# Reading a minibinder interface on an IrrE-like domain

An arginine reaches out from a strand of our target, an IrrE N-terminal-like domain-containing protein, placing a positive charge beside a patch of hydrophobic side chains. Against this surface sits a 65-residue minibinder. Every structure and binding effect described here is computed, not measured.

Target sequence: MGYYTTAEIVKIVNKLIDRCGTRDPYKVAKELGINVIYRNFDKQRGAYKVILKNRFVFLKNGMHPVVEQIVLWHEIGHDILHRQEAVAVGGFKEFNIFDMRENRMEYEANIFASQASLPDDTILEYIENGYDIQQIARAMCSDINLIALKVDTLIAQGYQLRKQEHQNDFLKYSKKI

Starting binder: SQKHQPLDRKEIEMLKALIRIVKRKVDALEASGEDPGELRFLQGLYSVFTAMLPQAEEELAEREA

Folding the sequences together gives this model.
Amino acid sequence: MGYYTTAEIVKIVNKLIDRCGTRDPYKVAKELGINVIYRNFDKQRGAYKVILKNRFVFLKNGMHPVVEQIVLWHEIGHDILHRQEAVAVGGFKEFNIFDMRENRMEYEANIFASQASLPDDTILEYIENGYDIQQIARAMCSDINLIALKVDTLIAQGYQLRKQEHQNDFLKYSKKI
Amino acid sequence: SQKHQPLDRKEIEMLKALIRIVKRKVDALEASGEDPGELRFLQGLYSVFTAMLPQAEEELAEREA
């Protein structure tokens, strides 16, 4: 079973969004024929399952709207990248979608969600204005780890940026604004 | 647009069984008043499964005609 590169995931997401004409994950899920159902999970935020050849995403009730969209994008990522693996292992459970201690497929789904939920131009504009990862996350009501992954996708696309390894590091090389 | 393989006869029987199981659980939660969040989840699942069944049966009938 092969792994996706970051560049491959970026291309897949961009093609999906172009085809659907939207970054609204509920509309994309509907276009893909994914059944989205809410459940009162205790700790788990979402799940992706294939039941009788039909694809399901179960979402935790009561999440912040931005978090819910990110979780939905993450589960769509499993549908696009990992459907056959989900059938083999009986689905995926997402207790915390930003905890990457588990495995490669969760990392790939997080890259998918990062690219899908965070438009390139929006993030690049924040970086040009001198924002660091924490400031971008606050401004967009998003997760710091997701913004960090987005910067990684931009670097993989060839933008001259660097990873922020310490608080207040500049994200871009010495470019004039 | 979703593409998936149509259900075979055994899978349609499984779907019917799942519908019965989910319906029984819905009825129990409605009677008890316990866990309204689980009730809403099961009602959603029931709605999807019951919508799947007539289309799956029509597709099977077309293949076997």
């Amino acid at each position: 079973m092969g792994y996706y590169t970051t560049a491959e995931i970026v291309k897949i997401v961009n093609k999906l969004i172009d085809r659907c004409g939207t970054r609204d994950p509920y509309k994309v899920a509907k276009e893909l024929g994914i059944n989205v159902i809410y459940r009162n999970f205790d700790k788990q935020r979402g799940a992706y399952k294939v039941i009788l050849k039909n694809r399901f995403v179960f979402l935790k009730n009561g999440m912040h709207p931005v978090v819910e969209q990110i979780v939905l994008w993450h589960e769509i990522g499993h549908d696009i990248l990992h459907r056959q693996e989900a059938v083999a292992v009986g689905g995926f459970k997402e207790f915390n979608i930003f905890d990457m201690r588990e495995n490669r497929m969760e990392y790939e789904a997080n890259i998918f969600a990062s690219q899908a939920s965070l438009p390139d131009d929006t993030i690049l504009e924040y970086i040009e204005n001198g924002y660091d990862i924490q400031q971008i996350a606050r401004a967009m009501c998003s997760d710091i780890n997701l913004i960090a992954l987005k910067v990684d996708t931009l670097i993989a696309q060839g933008y001259q940026l660097r990873k922020q390894e310490h608080q207040n590091d500049f994200l871009k090389y010495s470019k004039k604004i | 647009s979703q593409k998936h393989q149509p259900l075979d006869r055994k899978e349609i029987e499984m779907l019917k069984a799942l519908i019965r199981i989910v319906k029984r659980k819905v009825d129990a939660l409605e009677a008890s008043g316990e866990d309204p969040g689980e009730l809403r989840f099961l009602q959603g699942l029931y709605s999807v499964f019951t919508a799947m069944l007539p289309q799956a049966e029509e597709e099977l009938a077309e293949r076997e005609a």

That arginine is the target's Arg39, and it forms a salt bridge with Glu38 on the binder's second helix. Further along this helix, Phe41, Leu45, Val48 and Phe49 cover a patch that includes target Ile37, Ile51, Phe56 and Phe58. The binder's first helix and the loop before it meet a target loop carrying Leu52 and Lys53.

Each round edits the parent sequence, meaning the best design so far, and is judged against it.

## Round 1: Ser1→Phe and Glu11→Arg

Q: What do Ser1→Phe at the binder's tip and Glu11→Arg in its first helix do?

A: They are predicted to diminish binding. In the parent sequence, Ser1 grazes target Glu31 and Glu11 pairs with target Lys53; the variant cannot be placed reliably. Arginine may repel that lysine, though the edits are not tested separately.

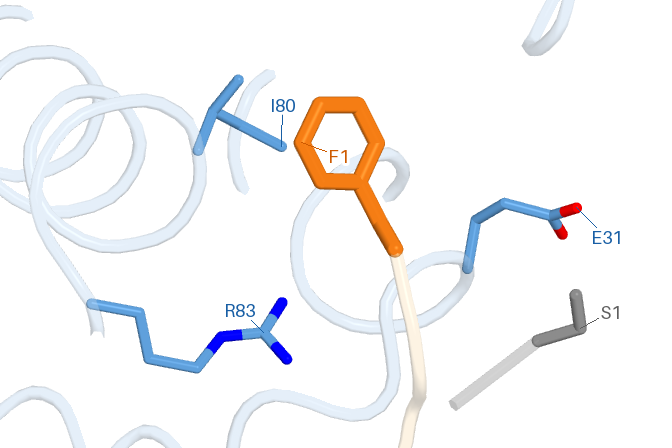
Ser1→Phe overlaid on the parent sequence's pose, with the old side chain gray, the new one orange, and target Glu31, Ile80 and Arg83 blue. Each close-up shows one of several predicted models, with close polar atoms joined by dashes; some don't hold up in repeat predictions, and the text doesn't count them.

## Round 2: Val48→Tyr

Q: How does the binder fare with Val48→Tyr in its second helix?

A: Predicted binding diminishes. Valine rests against target Asn35 and Phe56, whereas tyrosine leaves the binder's position uncertain. A space suited to a small branched side chain may be too tight for a ring.

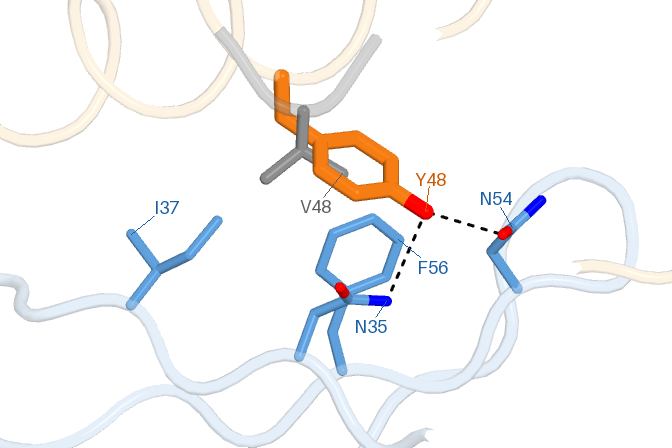
Val48→Tyr beside target Asn35, Ile37, Asn54 and Phe56.

## Round 3: Ile21→Glu and Met52→Arg

Q: What if each binder helix takes on a charge, through Ile21→Glu and Met52→Arg?

A: The pair is predicted to boost binding greatly, and this variant becomes the parent sequence. Ile21 has no lasting partner, but Glu21 lies against target Phe92. Arg52 only brushes target Asn54, which methionine contacts more fully.

The whole binder also shifts. Its Lys3 gains contact with target Gly33 and a backbone hydrogen bond to Arg55, its Leu45 reaches target Phe58, and its Leu7 and Glu11 leave target Leu52. This reseating may explain the gain, but neither edit can be credited alone.

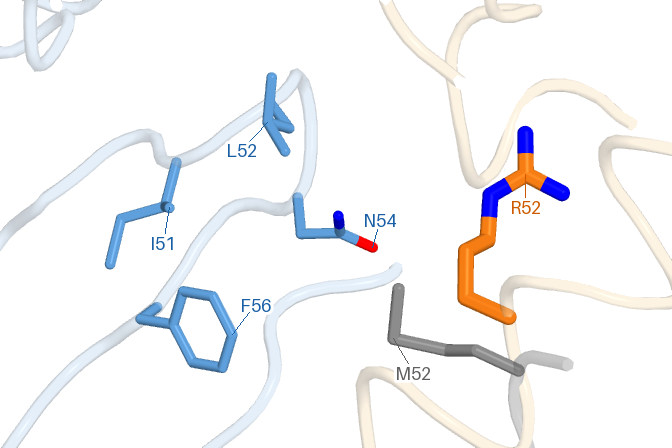
Met52→Arg near target Ile51, Leu52, Asn54 and Phe56.

## Round 4: Leu45→Tyr and Phe49→Gln

Q: What follows from Leu45→Tyr and Phe49→Gln, a turn apart on the second helix?

A: Binding is predicted to diminish sharply. Between them, binder Leu45 and Phe49 cover target Ile37, Ile51, Phe56, Phe58 and Phe95, and no dependable arrangement emerges once they are replaced. Burying a hydroxyl and an amide on this oily surface is probably costly, and tyrosine may also crowd it.

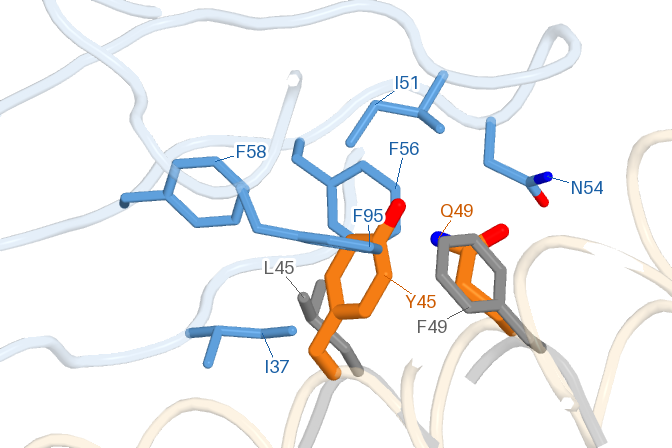
Leu45→Tyr and Phe49→Gln overlaid on the parent sequence's pose, among target Ile37, Ile51, Phe56, Phe58 and Phe95.

## Round 5: Phe41→His

Q: How does Phe41→His, exchanging rings on the second helix, affect binding?

A: It is predicted to diminish it. Phenylalanine lies against target Ile37, Arg39 and Phe58. Histidine keeps Arg39 and Phe58 and forms hydrogen bonds to Arg39 and the backbone of target Tyr38, but gives up Ile37. The new bonds apparently do not repay the loss of a larger, more hydrophobic ring.

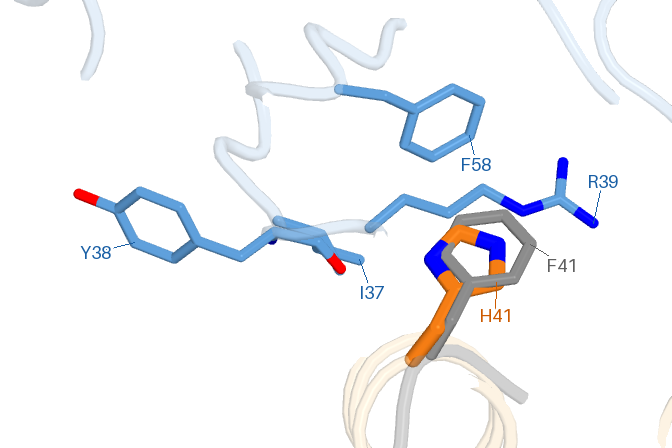
Phe41→His with target Ile37, Tyr38, Arg39 and Phe58.

## Round 6: Glu21→Phe and Leu45→Phe

Q: What comes of adding a ring to each helix with Glu21→Phe and Leu45→Phe?

A: Modelled binding diminishes greatly. Binder position 21 touches target Phe92 either way. Phe45 trades target Ile37 for Ile51 while staying against the surrounding phenylalanines, and binder Lys3 loses target Gly33. The ring at 45 may fit less well, although this round cannot separate the edits.

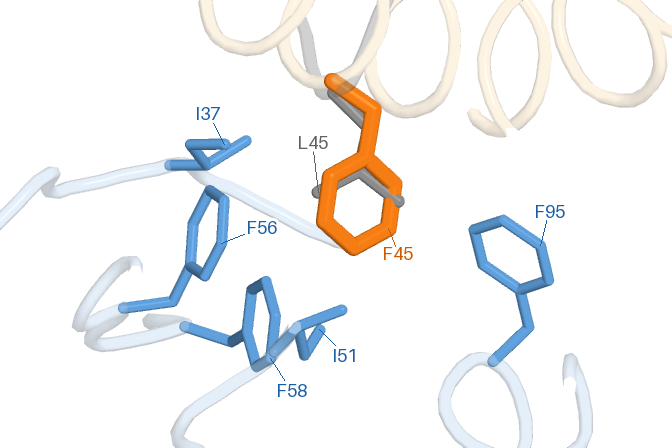
Leu45→Phe amid target Ile37, Ile51, Phe56, Phe58 and Phe95.

## Round 7: Leu18→Ile and Phe41→Glu

Q: Where does Leu18→Ile in the first helix, with Phe41→Glu in the second, leave the design?

A: Its predicted binding is much diminished. Glu41 forms salt bridges with target Arg39 and Lys49, replacing the ring's hydrophobic contacts. The binder shifts, and its residue 18 moves from target Phe92 and Phe95 to Ile51, Leu52 and Phe56. Binder Glu38 loses its bridge to Arg39, and binder Leu45 loses target Ile37. New salt bridges, it seems, can cost more than they bring.

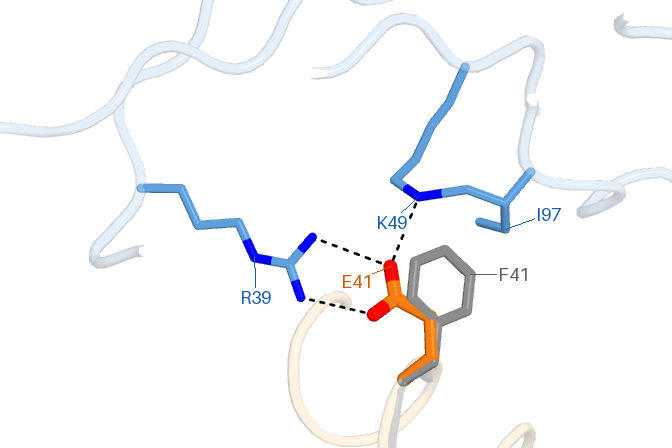
Phe41→Glu near target Arg39, Lys49 and Ile97, with the old binder overlaid on the new pose.

## Round 8: Glu38→Asp

Q: What does Glu38→Asp, shortening an acid on the second helix, do?

A: The edit is predicted to diminish binding. Glutamate bridges to target Arg39, while aspartate merely skims target Asn40. Binder Val22, Lys25 and Leu42 pick up target Phe92, but binder Lys3 loses its backbone bond to Arg55. The charge is unchanged, so reach probably matters.

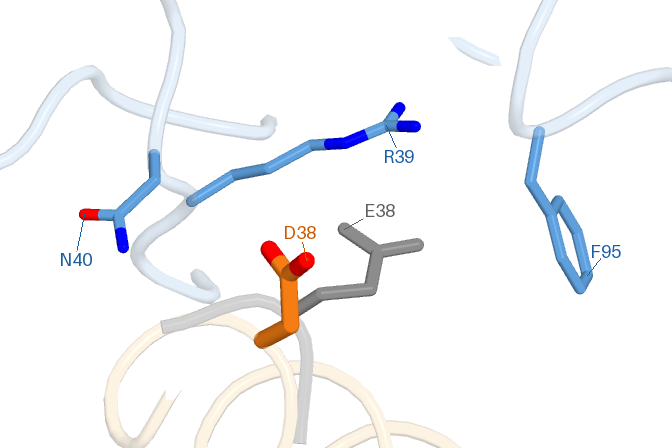
Glu38→Asp alongside target Arg39, Asn40 and Phe95.

## Round 9: Glu11→Phe

Q: How does the design respond to Glu11→Phe in the first helix?

A: Computed binding diminishes steeply. Glutamate rests against target Lys53 and pairs with its charge. Phenylalanine finds no stable partner, and the binder adopts a different pose, suggesting that the salt bridge helps position this helix.

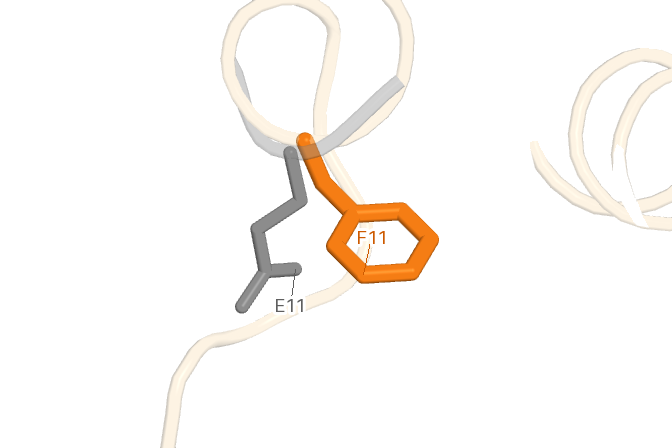
Glu11→Phe with the old binder overlaid on the new pose and no target residue near enough to draw.

## Round 10: Phe41→Tyr

Q: What happens when Phe41→Tyr adds a hydroxyl to this second-helix ring?

A: Predicted binding is essentially unchanged, so the parent sequence keeps phenylalanine. Tyrosine preserves the contacts with target Ile37, Arg39 and Phe58 and adds a hydrogen bond to Arg39. The shared six-membered ring appears to do the work, perhaps because the extra bond only replaces one made with water.

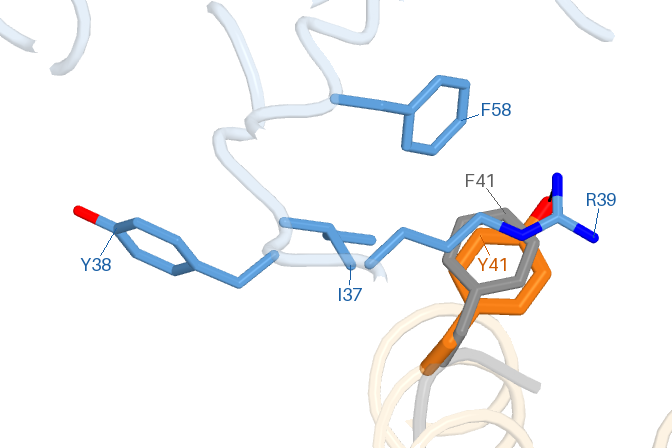
Phe41→Tyr beside target Ile37, Tyr38, Arg39 and Phe58.

## Round 11: Glu38→Tyr

Q: What is the effect of Glu38→Tyr, which replaces an acid with a polar ring?

A: It is predicted to diminish binding severely. The salt bridge to target Arg39 disappears, leaving only glancing contact with that residue and target Phe92. Aromatic rings can stack against arginine, but this one seems poorly placed to do so.

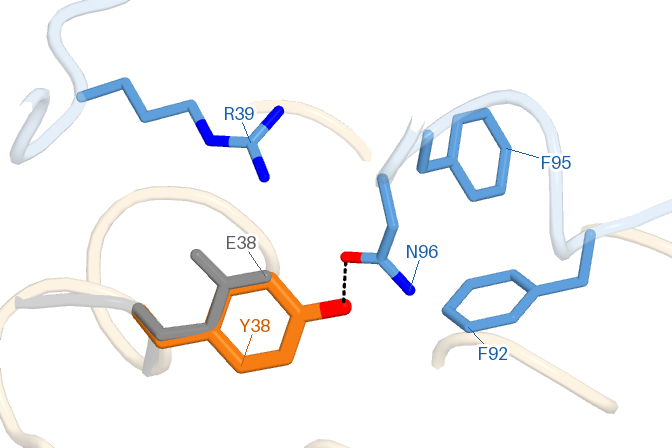
Glu38→Tyr near target Arg39, Phe92, Phe95 and Asn96.

## Round 12: Leu45→Phe

Q: What does Leu45→Phe do on its own?

A: Alone, it greatly diminishes predicted binding. As in round 6, the ring keeps target Phe56, Phe58 and Phe95 but exchanges Ile37 for Ile51, so a large loss needs no edit at binder position 21. Both side chains are hydrophobic, which points to size and shape as the likely reason for preferring leucine.

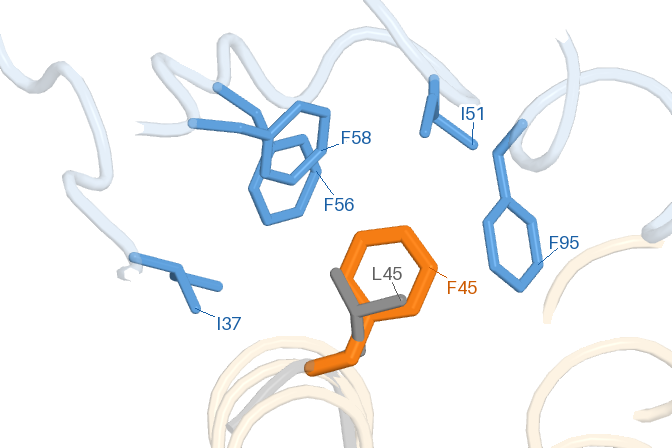
Leu45→Phe with target Ile37, Ile51, Phe56, Phe58 and Phe95.

## Round 13: Glu38→Leu

Q: How does Glu38→Leu, a nonpolar replacement of similar size, compare?

A: Binding is expected to diminish greatly. Where glutamate pairs with target Arg39, leucine makes no persistent contact with the target. Similar bulk appears to be no substitute for the negative charge.

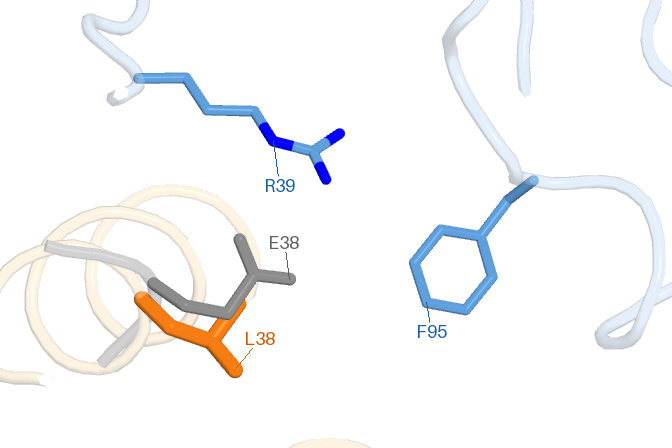
Glu38→Leu shown with target Arg39 and Phe95.

## Round 14: Glu11→Asp and Arg52→Phe

Q: What results from Glu11→Asp in the first helix and Arg52→Phe in the second?

A: Together they are predicted to diminish binding sharply. Asp11 retains the salt bridge to target Lys53 but no longer nestles against it, while Phe52 sits closer to target Asn54 than arginine does. Binder Lys3 lets go of target Gly33 and Arg55. These modest changes do not clearly explain so large a loss, and either edit could be responsible.

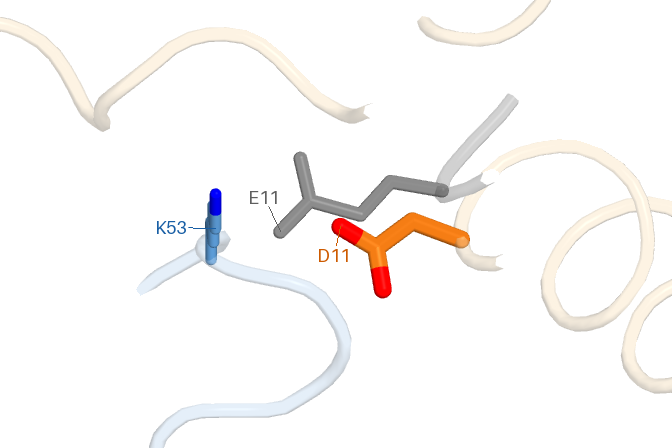
Glu11→Asp facing target Lys53.

## Round 15: Leu15→Tyr and Glu38→Ala

Q: What if Leu15→Tyr enlarges a first-helix side chain while Glu38→Ala trims one on the second?

A: Modelled binding is greatly diminished. Tyr15 keeps leucine's contact with target Leu52 and adds hydrogen bonds to that residue's backbone and to target Asn54. Other contacts appear too, including a hydrogen bond from binder Arg40 to target Asn61.

However, Ala38 cannot bridge to target Arg39, binder Lys3 loses its hold, and binder Leu45 leaves target Ile37. The missing bridge is a plausible cause, given the other edits at 38, while the effect of Tyr15 alone is unknown.

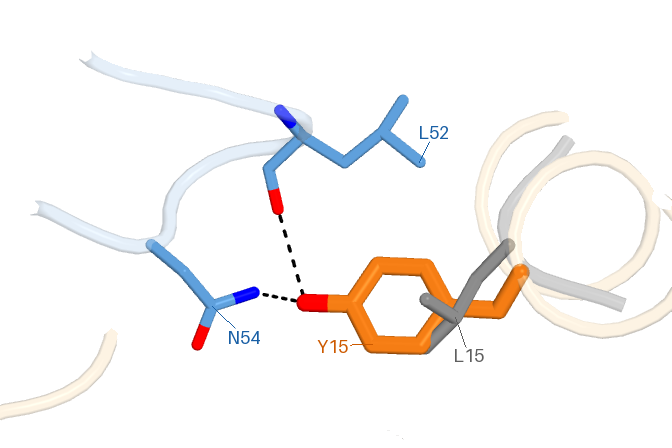
Leu15→Tyr next to target Leu52 and Asn54.

## Round 16: Phe41→Val and Arg52→Ala

Q: How do smaller second-helix side chains, from Phe41→Val and Arg52→Ala, perform?

A: They diminish predicted binding by a wide margin, and the variant has no trustworthy placement. In the parent sequence, Phe41 spans target Ile37, Arg39 and Phe58, whereas Arg52 hardly meets target Asn54. Losing the ring is therefore the likelier cause, though it is not isolated here.

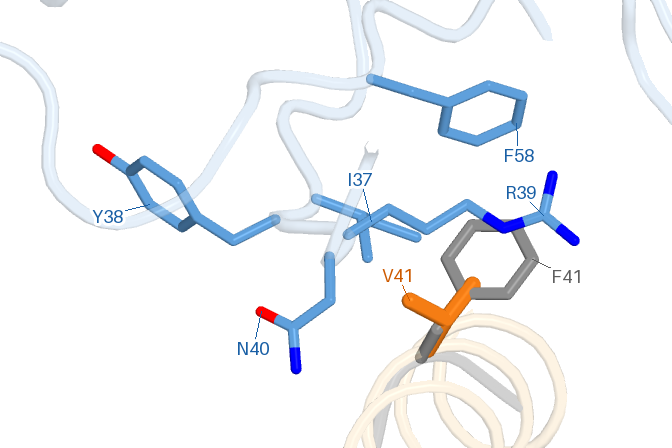
Phe41→Val overlaid on the parent sequence's pose, by target Ile37, Tyr38, Arg39, Asn40 and Phe58.

## Round 17: Leu42→Gln

Q: What does Leu42→Gln, placing an amide on the second helix, do?

A: It is predicted to boost binding, and it joins the parent sequence. Leucine has no regular target partner, and glutamine only just reaches target Arg39. Binder Glu11 stops resting against target Lys53 but keeps its salt bridge. A polar group may be more comfortable beside the arginine, although the contacts alone do not explain the gain.

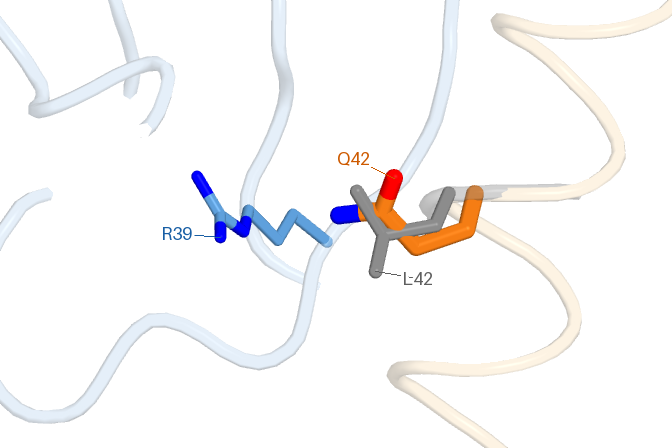
Leu42→Gln near target Arg39.

## The resulting design

The best design in the series carries Ile21→Glu, Leu42→Gln and Met52→Arg. Together they are predicted to boost binding greatly over the start, with a confidently modelled interface, yet none of these residues is among its main contacts.

Final binder: SQKHQPLDRKEIEMLKALIREVKRKVDALEASGEDPGELRFQQGLYSVFTARLPQAEEELAEREA

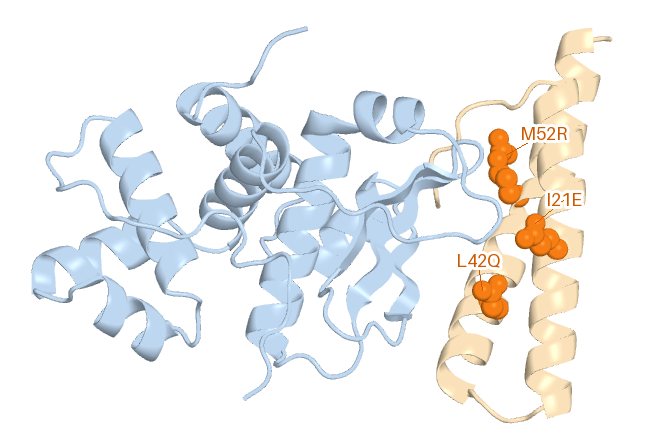
The whole final complex, with the target pale blue, the binder pale orange, and side chains that differ from the start as orange spheres.

## What this target wants from a binder

The predictions favor a helix that lays well-fitted hydrophobic side chains across the target's strands. Binder position 41 does best with phenylalanine or tyrosine against target Ile37, Arg39 and Phe58. Position 45 prefers leucine to a ring over target Ile37, Phe56 and Phe58, and position 48 prefers valine to tyrosine. Binder Phe49 covers target Ile51 and Phe56, though it is never edited alone.

Around this core, they favor glutamates that reach the target's positive charges: binder Glu38 for Arg39, where even aspartate falls short, and binder Glu11 for Lys53. Binder Met14 and Leu15 cover target Leu52, and the backbone of binder Pro6 bonds to Lys53. At the margins, polar residues are favored at binder position 42 and, as a pair, at 21 and 52.

For predicted binding, avoid removing either salt bridge, adding bulk at 45 or 48, or giving up hydrophobic contact in the core for extra hydrogen bonds or charge pairs.